# Mutating a minibinder against YpuF

The target is YpuF, a DUF309 domain protein from Rhodobacterales, though this sequence may cover just one domain. Its binding site is mostly helical, with a few loops, and mixes aromatic and aliphatic side chains with many charged ones.

Target sequence: MTPTHAHIPGRTPRHPEGAFDAIRDSVRAGTDIQSLAASQAFRIGLDWLDTGYCWEAHEVLEPVWMACPDGGAERALVQALIQIANARLKTAMNQPRAAARLRAAAADLLDRAEALGGPMVMGQRIGAWRDSLAHSG

Starting 81-residue minibinder: MRRVLRVIKNEEDAELILGMMDEEEREEFARALEEYKKSLKEGSEEERRKYRRIMRKVLEKYLKEYPDSSLLKELVEELKQ

Predicted complex (target, then binder):
Amino acid sequence: MTPTHAHIPGRTPRHPEGAFDAIRDSVRAGTDIQSLAASQAFRIGLDWLDTGYCWEAHEVLEPVWMACPDGGAERALVQALIQIANARLKTAMNQPRAAARLRAAAADLLDRAEALGGPMVMGQRIGAWRDSLAHSG
Amino acid sequence: MRRVLRVIKNEEDAELILGMMDEEEREEFARALEEYKKSLKEGSEEERRKYRRIMRKVLEKYLKEYPDSSLLKELVEELKQ
Repeated sequence: MTPTHAHIPGRTPRHPEGAFDAIRDSVRAGTDIQSLAASQAFRIGLDWLDTGYCWEAHEVLEPVWMACPDGGAERALVQALIQIANARLKTAMNQPRAAARLRAAAADLLDRAEALGGPMVMGQRIGAWRDSLAHSG
Repeated sequence: MRRVLRVIKNEEDAELILGMMDEEEREEFARALEEYKKSLKEGSEEERRKYRRIMRKVLEKYLKEYPDSSLLKELVEELKQ
């Protein structure tokens, strides 16, 4: 599934309210970690992050993050992914200081995820995401 | 336990919310959150209401940008004491 466009606040239109409800509703409170990793929200969120739909990735990853248990590797990972989305969005908005701060926050969260769950969390290689932060955006 | 209480008590959750914000608003929200935390221990009810209102106003702006965010909806509702 592909959004109609990448939303960049101040530059491109917002999506209609509820546009991603079917994806967002693929997870709910109490969803177990294996189901979260396999969910539409997580898988599509990763794809949209990789393909430049940063605002949209944030929107669908948020319910995955909310469903992750406190203090776990999975919560740290999903939070890092959302901060990567936020950093890339701030770059697209020409806000490089905010983008740099968010990349640093994401790096710290990836380190926490690796410390808690090892090099692979929810099927994601932590090192690969860390390497992506070495490139601006 | 409400999400607002988690954000107030959990630095990682607070950073997620702060990551949505422009730098000026991030600083305003962060100051209000810190003062709110202090007011729970040593402050008046008037001070707590003041800082909740400051935080709520910033979040309402971002709720307009992210209208489907369950997190922002919950936080705005919890700050409406």

Every structure and outcome here is computed, and none is measured. Each design is built from and compared with the baseline, the best design so far. Mutated residues always belong to the binder.

## Glutamate 12 to aspartate

Glu12, in the binder's first helix, makes a backbone hydrogen bond to target Gln79 and a salt bridge to Arg112. With aspartate here, the binder is predicted to associate much more readily, and this becomes the baseline.

Asp12 keeps both bonds and packs against Gln79. Elsewhere, binder Asp22 gains a hydrogen bond to target Gln95, and binder Glu65 a salt bridge to target Arg14. The shorter acid may let the whole binder settle more snugly.

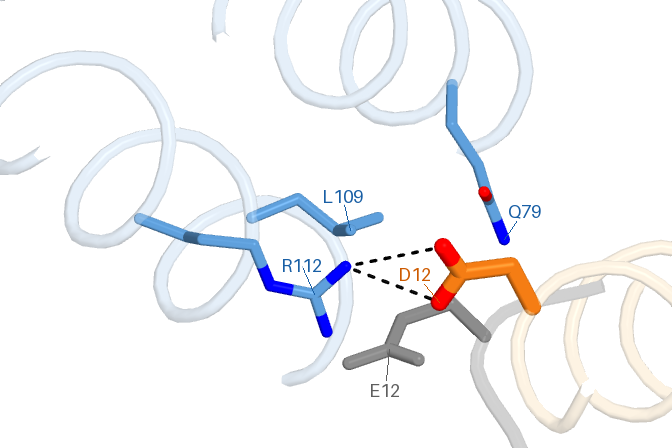
Glutamate 12 to aspartate beside target Gln79, Leu109 and Arg112, with the old side chain gray, the new one orange and target residues blue. Here and below, any dashes link polar atoms that lie close in one sampled model; a bond that most other predictions lack is treated as absent in the text.

## Leucine 16 to glycine, glutamate 65 to phenylalanine

Leu16, in the first helix, rests on target Trp65, Gln79 and Ile82. Glu65, in the third, contacts target His7, Pro9 and Arg14. The modelled interaction suffers badly.

No reliable binding pose emerges. Glycine gives up a hydrophobic contact and phenylalanine a charged one, so either could be responsible.

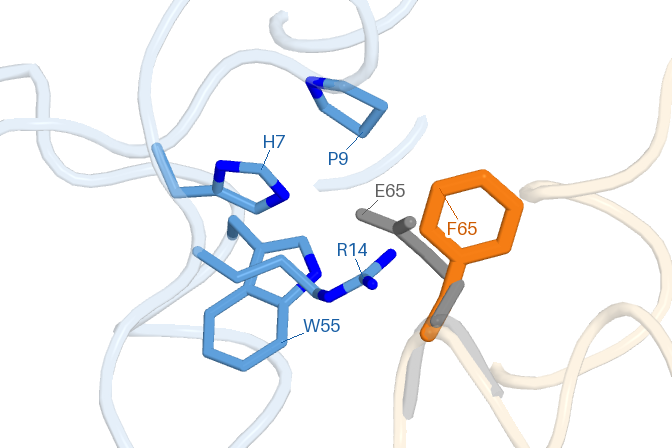
Glutamate 65 to phenylalanine, laid onto the baseline's pose near target His7, Pro9, Arg14 and Trp55.

## Glycine 19 to glutamate

Gly19, in the first helix, only grazes target Gln83, Asn86, Lys90 and Leu102. With glutamate here, the binder is expected to bind far worse.

Glu19 forms a salt bridge with target Arg101 and packs on Leu102, but binder Glu15 loses its backbone hydrogen bond to target Gln83. A side chain here may push the helix off its seat.

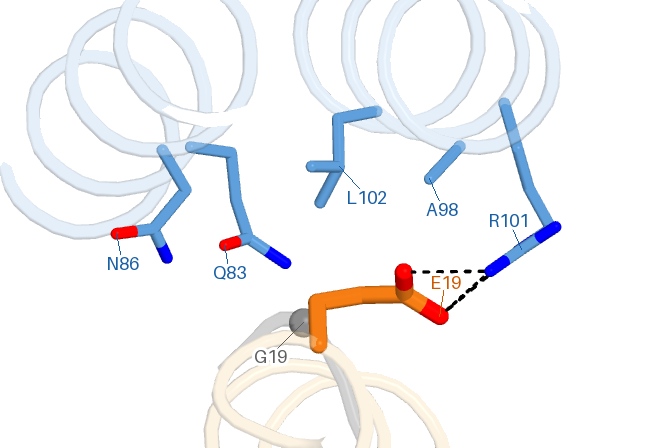
Glycine 19 to glutamate among target Gln83, Asn86, Arg101 and Leu102.

## Leucine 71 to lysine, glutamate 74 to tyrosine

In the fourth helix, Leu71 lies against target Trp65 and Met66, while Glu74 just brushes Met66. This design is predicted to be a much weaker binder.

It finds no convincing pose. A charge on that greasy patch is a plausible cause, although the tyrosine could contribute.

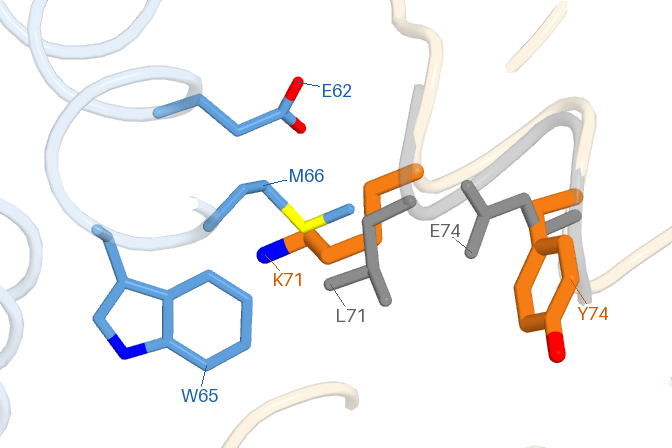
Leucine 71 to lysine and glutamate 74 to tyrosine, laid onto the baseline's pose by target Glu62, Trp65 and Met66.

## Arginine 6 to tyrosine, serine 70 to aspartate

Arg6 sits in a loop near the like charge of target Arg75. Ser70, in the fourth helix, hydrogen bonds through its backbone to target Glu62. The design is predicted to associate about as readily as the baseline, which stays.

Tyr6 makes no lasting contact. Asp70 keeps the backbone bond, adds a salt bridge to target Arg24 and packs on Met66. A gain at one position may hide a loss at the other.

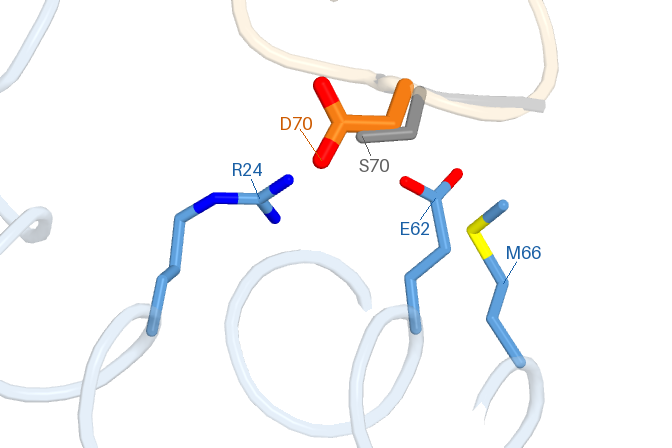
Serine 70 to aspartate with target Arg24, Glu62 and Met66.

## Asparagine 10 to valine, aspartate 13 to asparagine

Loop residue Asn10 lightly touches target Asp70 and Arg75. Asp13, in the first helix, packs on target Trp65 and forms a salt bridge with Arg75. The computed interaction suffers greatly.

Val10 has no steady partner. Asn13 still meets Trp65, but the salt bridge is gone, and binder Asp12 loses its bonds to target Gln79 and Arg112. The missing charge is a likely cause, though valine's share is unknown.

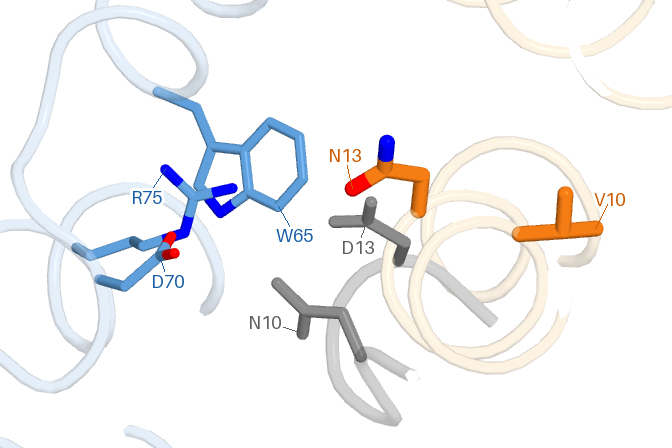
Aspartate 13 to asparagine and asparagine 10 to valine near target Trp65, Asp70 and Arg75.

## Glutamate 74 to proline

Glu74 has only its glancing contact with target Met66. With proline, the binder is expected to bind about equally well, so the baseline stays.

Pro74 makes no steady contact, and binder Asp12 loses its backbone bond to target Gln79. That even a helix breaker is tolerated suggests this position contributes little.

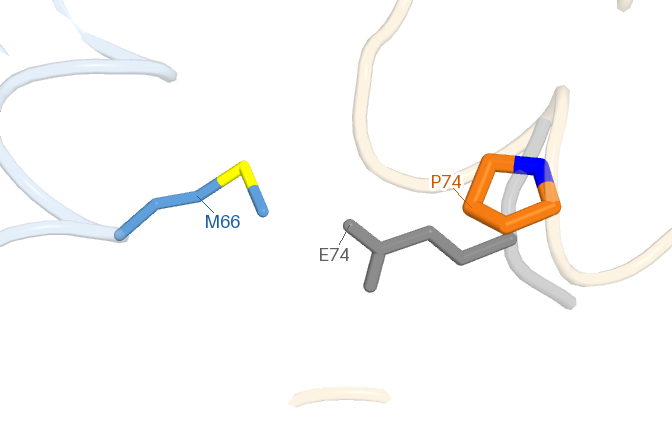
Glutamate 74 to proline beside target Met66.

## Leucine 16 to isoleucine, glutamate 65 to asparagine

Leu16 covers target Trp65, Gln79 and Ile82, and Glu65 holds the target loop bearing His7 and Arg14. The design is a far weaker binder in the prediction.

No dependable pose appears. Isoleucine branches closer to the backbone and may fit poorly, while asparagine cannot form a salt bridge. Their effects cannot be separated.

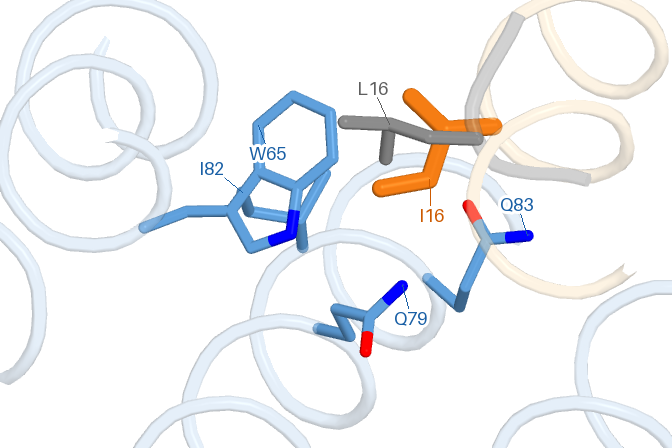
Leucine 16 to isoleucine among target Trp65, Gln79, Ile82 and Gln83.

## Arginine 6 to phenylalanine

Arg6 lies near target Arg75, a potentially repulsive pairing. The phenylalanine design is predicted to associate much less readily.

Phe6 finds no stable partner, and the contacts do not explain the drop. Removing a like charge is apparently not enough to help.

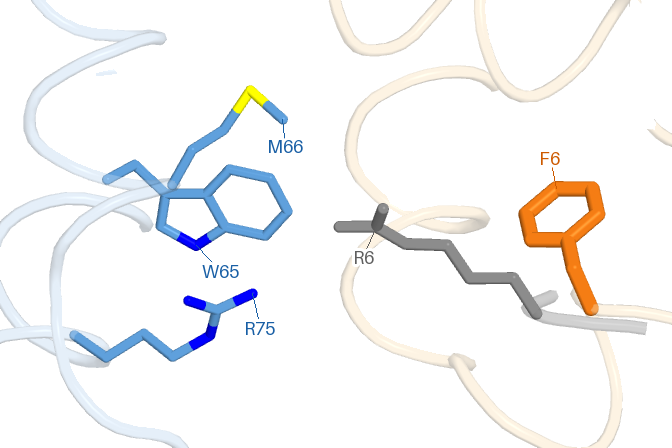
Arginine 6 to phenylalanine near target Trp65, Met66 and Arg75.

## Tyrosine 66 to glutamate

Tyr66, in the loop after the third helix, packs against target Trp55 and His58. The predicted interaction suffers severely.

The design has no well-defined pose. Glutamate probably fails to replace the ring's packing, and it brings negative charge close to target Glu59.

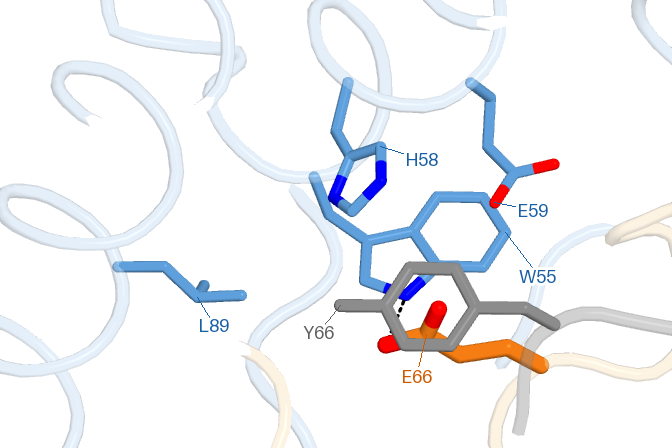
Tyrosine 66 to glutamate with target Trp55, His58, Glu59 and Leu89.

## Aspartate 13 to glycine

Asp13 leans on target Trp65 and pairs with Arg75. With glycine in its place, the binder is expected to bind much worse.

Gly13 scarcely reaches Trp65. Binder Leu16 and Met20 pick up contacts, but Asp12 and Glu15 lose their backbone bonds to target Gln79 and Gln83. Both replacements at position 13 remove the acid, suggesting that its salt bridge positions this helix.

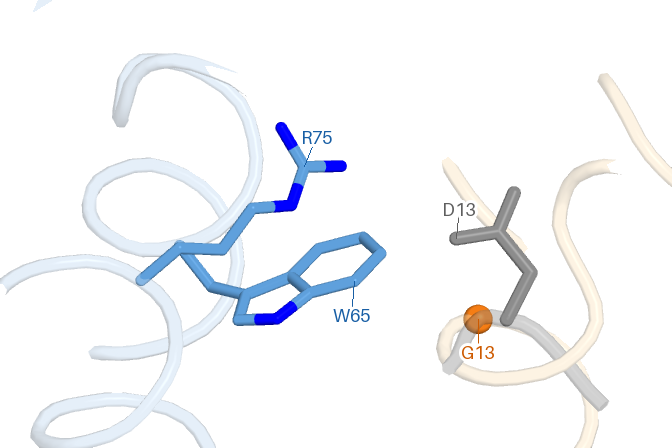
Aspartate 13 to glycine beside target Trp65 and Arg75.

## Arginine 6 to glutamate, aspartate 12 to glutamine

Arg6 neighbours target Arg75, while Asp12 bonds to target Gln79 and Arg112. This design is predicted to be the weaker binder.

Glu6 forms no lasting contact despite its reversed charge. Gln12 keeps the backbone bond and packs on target Leu109, but offers Arg112 only a hydrogen bond. Losing the salt bridge may matter, as may losing Arg6.

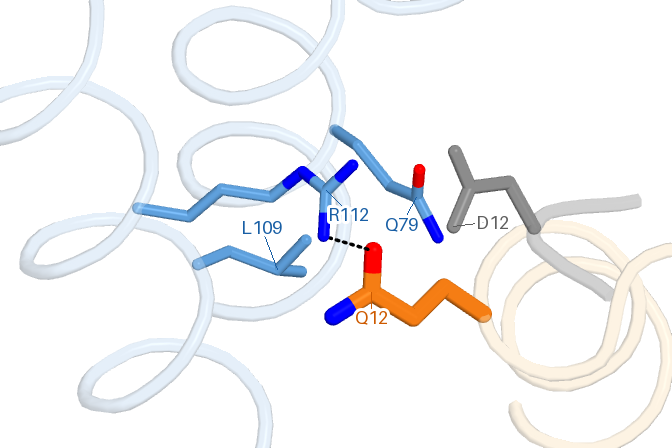
Aspartate 12 to glutamine with target Gln79, Leu109 and Arg112.

## Glutamate 65 to proline

Glu65 hydrogen bonds to target His7, packs on Pro9 and pairs with Arg14. The proline design is computed to associate far less readily.

It settles into no trustworthy pose. Proline can make neither polar contact and may also distort the end of the third helix.

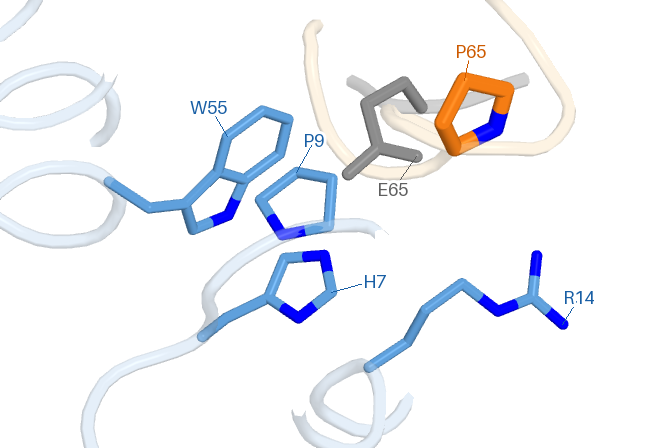
Glutamate 65 to proline near target His7, Pro9, Arg14 and Trp55.

## Methionine 21 to aspartate

Met21, in the loop after the first helix, hydrogen bonds through its backbone to target Lys90. The modelled interaction suffers heavily.

No credible pose remains. Aspartate could make the same backbone bond, so that contact does not explain the result. Perhaps methionine supports the binder's own fold.

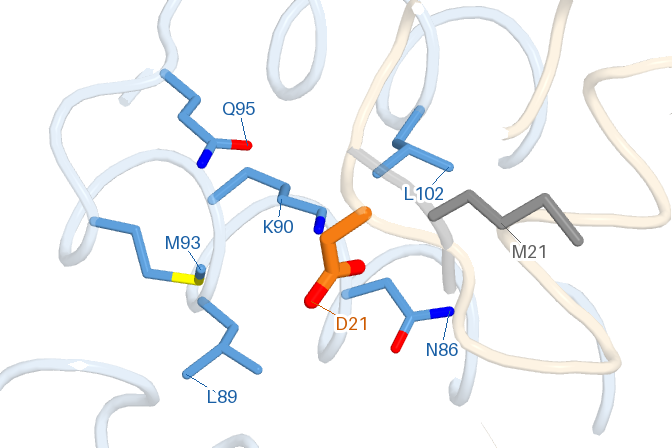
Methionine 21 to aspartate, laid onto the baseline's pose near target Asn86, Leu89, Lys90 and Met93.

## Glutamate 65 to leucine

Glu65 links target His7 and Arg14 across Pro9. With leucine here, the binder is predicted to bind far worse.

Leu65 loses those contacts and only skims target Trp55, while binder Lys64 gains a backbone bond to target Arg14. Since leucine suits helices, the missing carboxylate is the likelier problem, a loss shared by every replacement tried here.

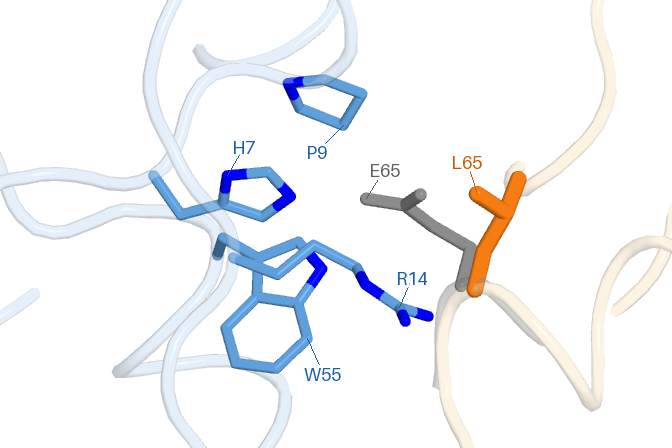
Glutamate 65 to leucine with target His7, Pro9, Arg14 and Trp55.

## Leucine 16 to lysine

Leu16 nestles against target Trp65, Gln79 and Ile82. The lysine design is expected to be a much weaker binder.

Its pose cannot be placed with confidence. Burying a charge between tryptophan and isoleucine is probably too costly.

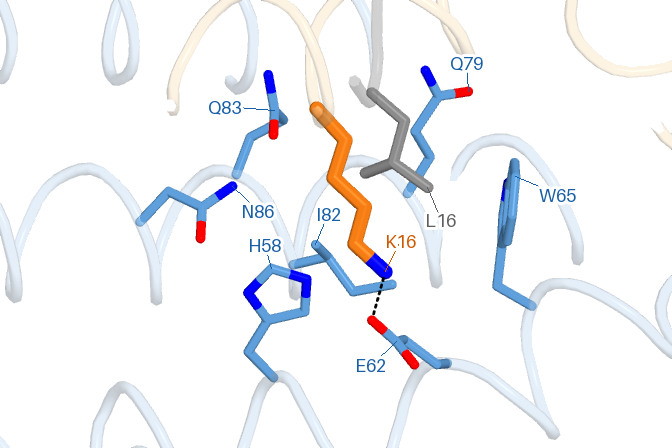
Leucine 16 to lysine among target His58, Glu62, Trp65, Gln79 and Ile82.

## Leucine 16 to tyrosine

Leu16 meets the same three target residues through packing alone. The tyrosine design is predicted to associate more readily and becomes the baseline.

Tyr16 keeps the packing on Trp65, Gln79 and Ile82 and adds a hydrogen bond to target His58. Binder Gly19 also gains a backbone bond to target Asn86. The ring likely fills the hydrophobic space while its uncharged hydroxyl reaches a polar rim, a combination that glycine, isoleucine and lysine cannot offer.

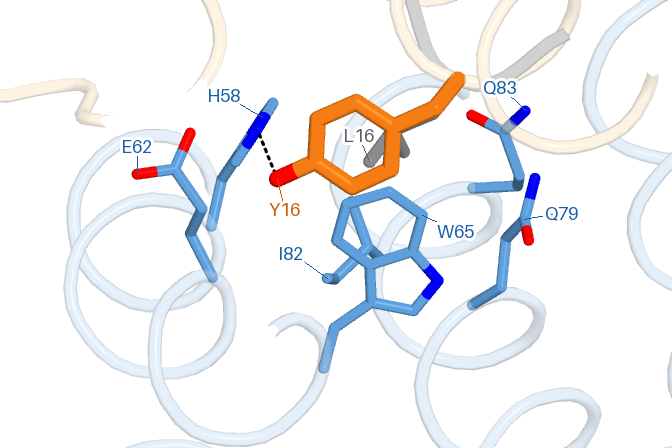
Leucine 16 to tyrosine among target His58, Glu62, Trp65, Gln79 and Ile82.

## Leucine 71 to phenylalanine, glutamate 74 to serine

In this baseline, Leu71 packs on target Trp65, and Glu74 grazes Met66. The predicted interaction benefits, and both mutations are kept.

Phe71 covers both Trp65 and Met66, whereas Ser74 has no steady contact. Binder Lys9 gains a salt bridge to target Asp70, though it also nears Arg75 as Arg6 moves away. The broader hydrophobic surface is a plausible reason for the gain, but neither mutation is tested alone.

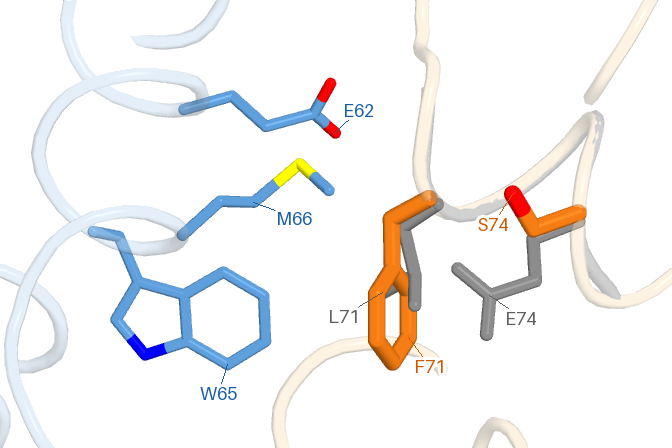
Leucine 71 to phenylalanine and glutamate 74 to serine by target Glu62, Trp65 and Met66.

## What this target wants from a binder

The best design carries Asp12, Tyr16, Phe71 and Ser74. It is predicted to bind far better than the starting design, with a confidently modelled interface.

Final sequence: MRRVLRVIKNEDDAEYILGMMDEEEREEFARALEEYKKSLKEGSEEERRKYRRIMRKVLEKYLKEYPDSSFLKSLVEELKQ

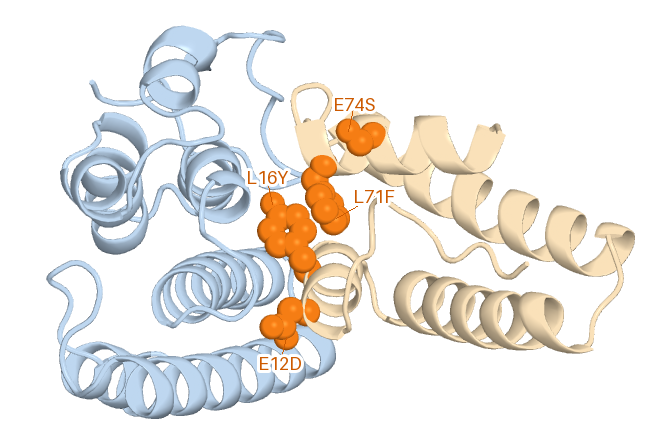
The final complex, with the target pale blue, the binder pale orange and side chains that differ from the start as orange spheres.

The predictions favor aromatic packing at the centre. Binder Tyr16 lies on target Trp65 and Ile82, hydrogen bonding to His58 and, in the final complex, Glu62. Binder Tyr66 covers target Trp55 and His58, and Phe71 covers Trp65 and Met66.

Around this core, they favor acids facing the target's arginines: a short aspartate at binder position 12 for Arg112, aspartate at 13 for Arg75, and glutamate at 65 for Arg14 and His7. Gly19 and Met21 are best left alone, as is Arg6, for unclear reasons, while position 74 appears forgiving.

The changes to avoid, by these predictions, are putting charge into the hydrophobic contacts, neutralising those acids, and crowding position 19, even for a new salt bridge.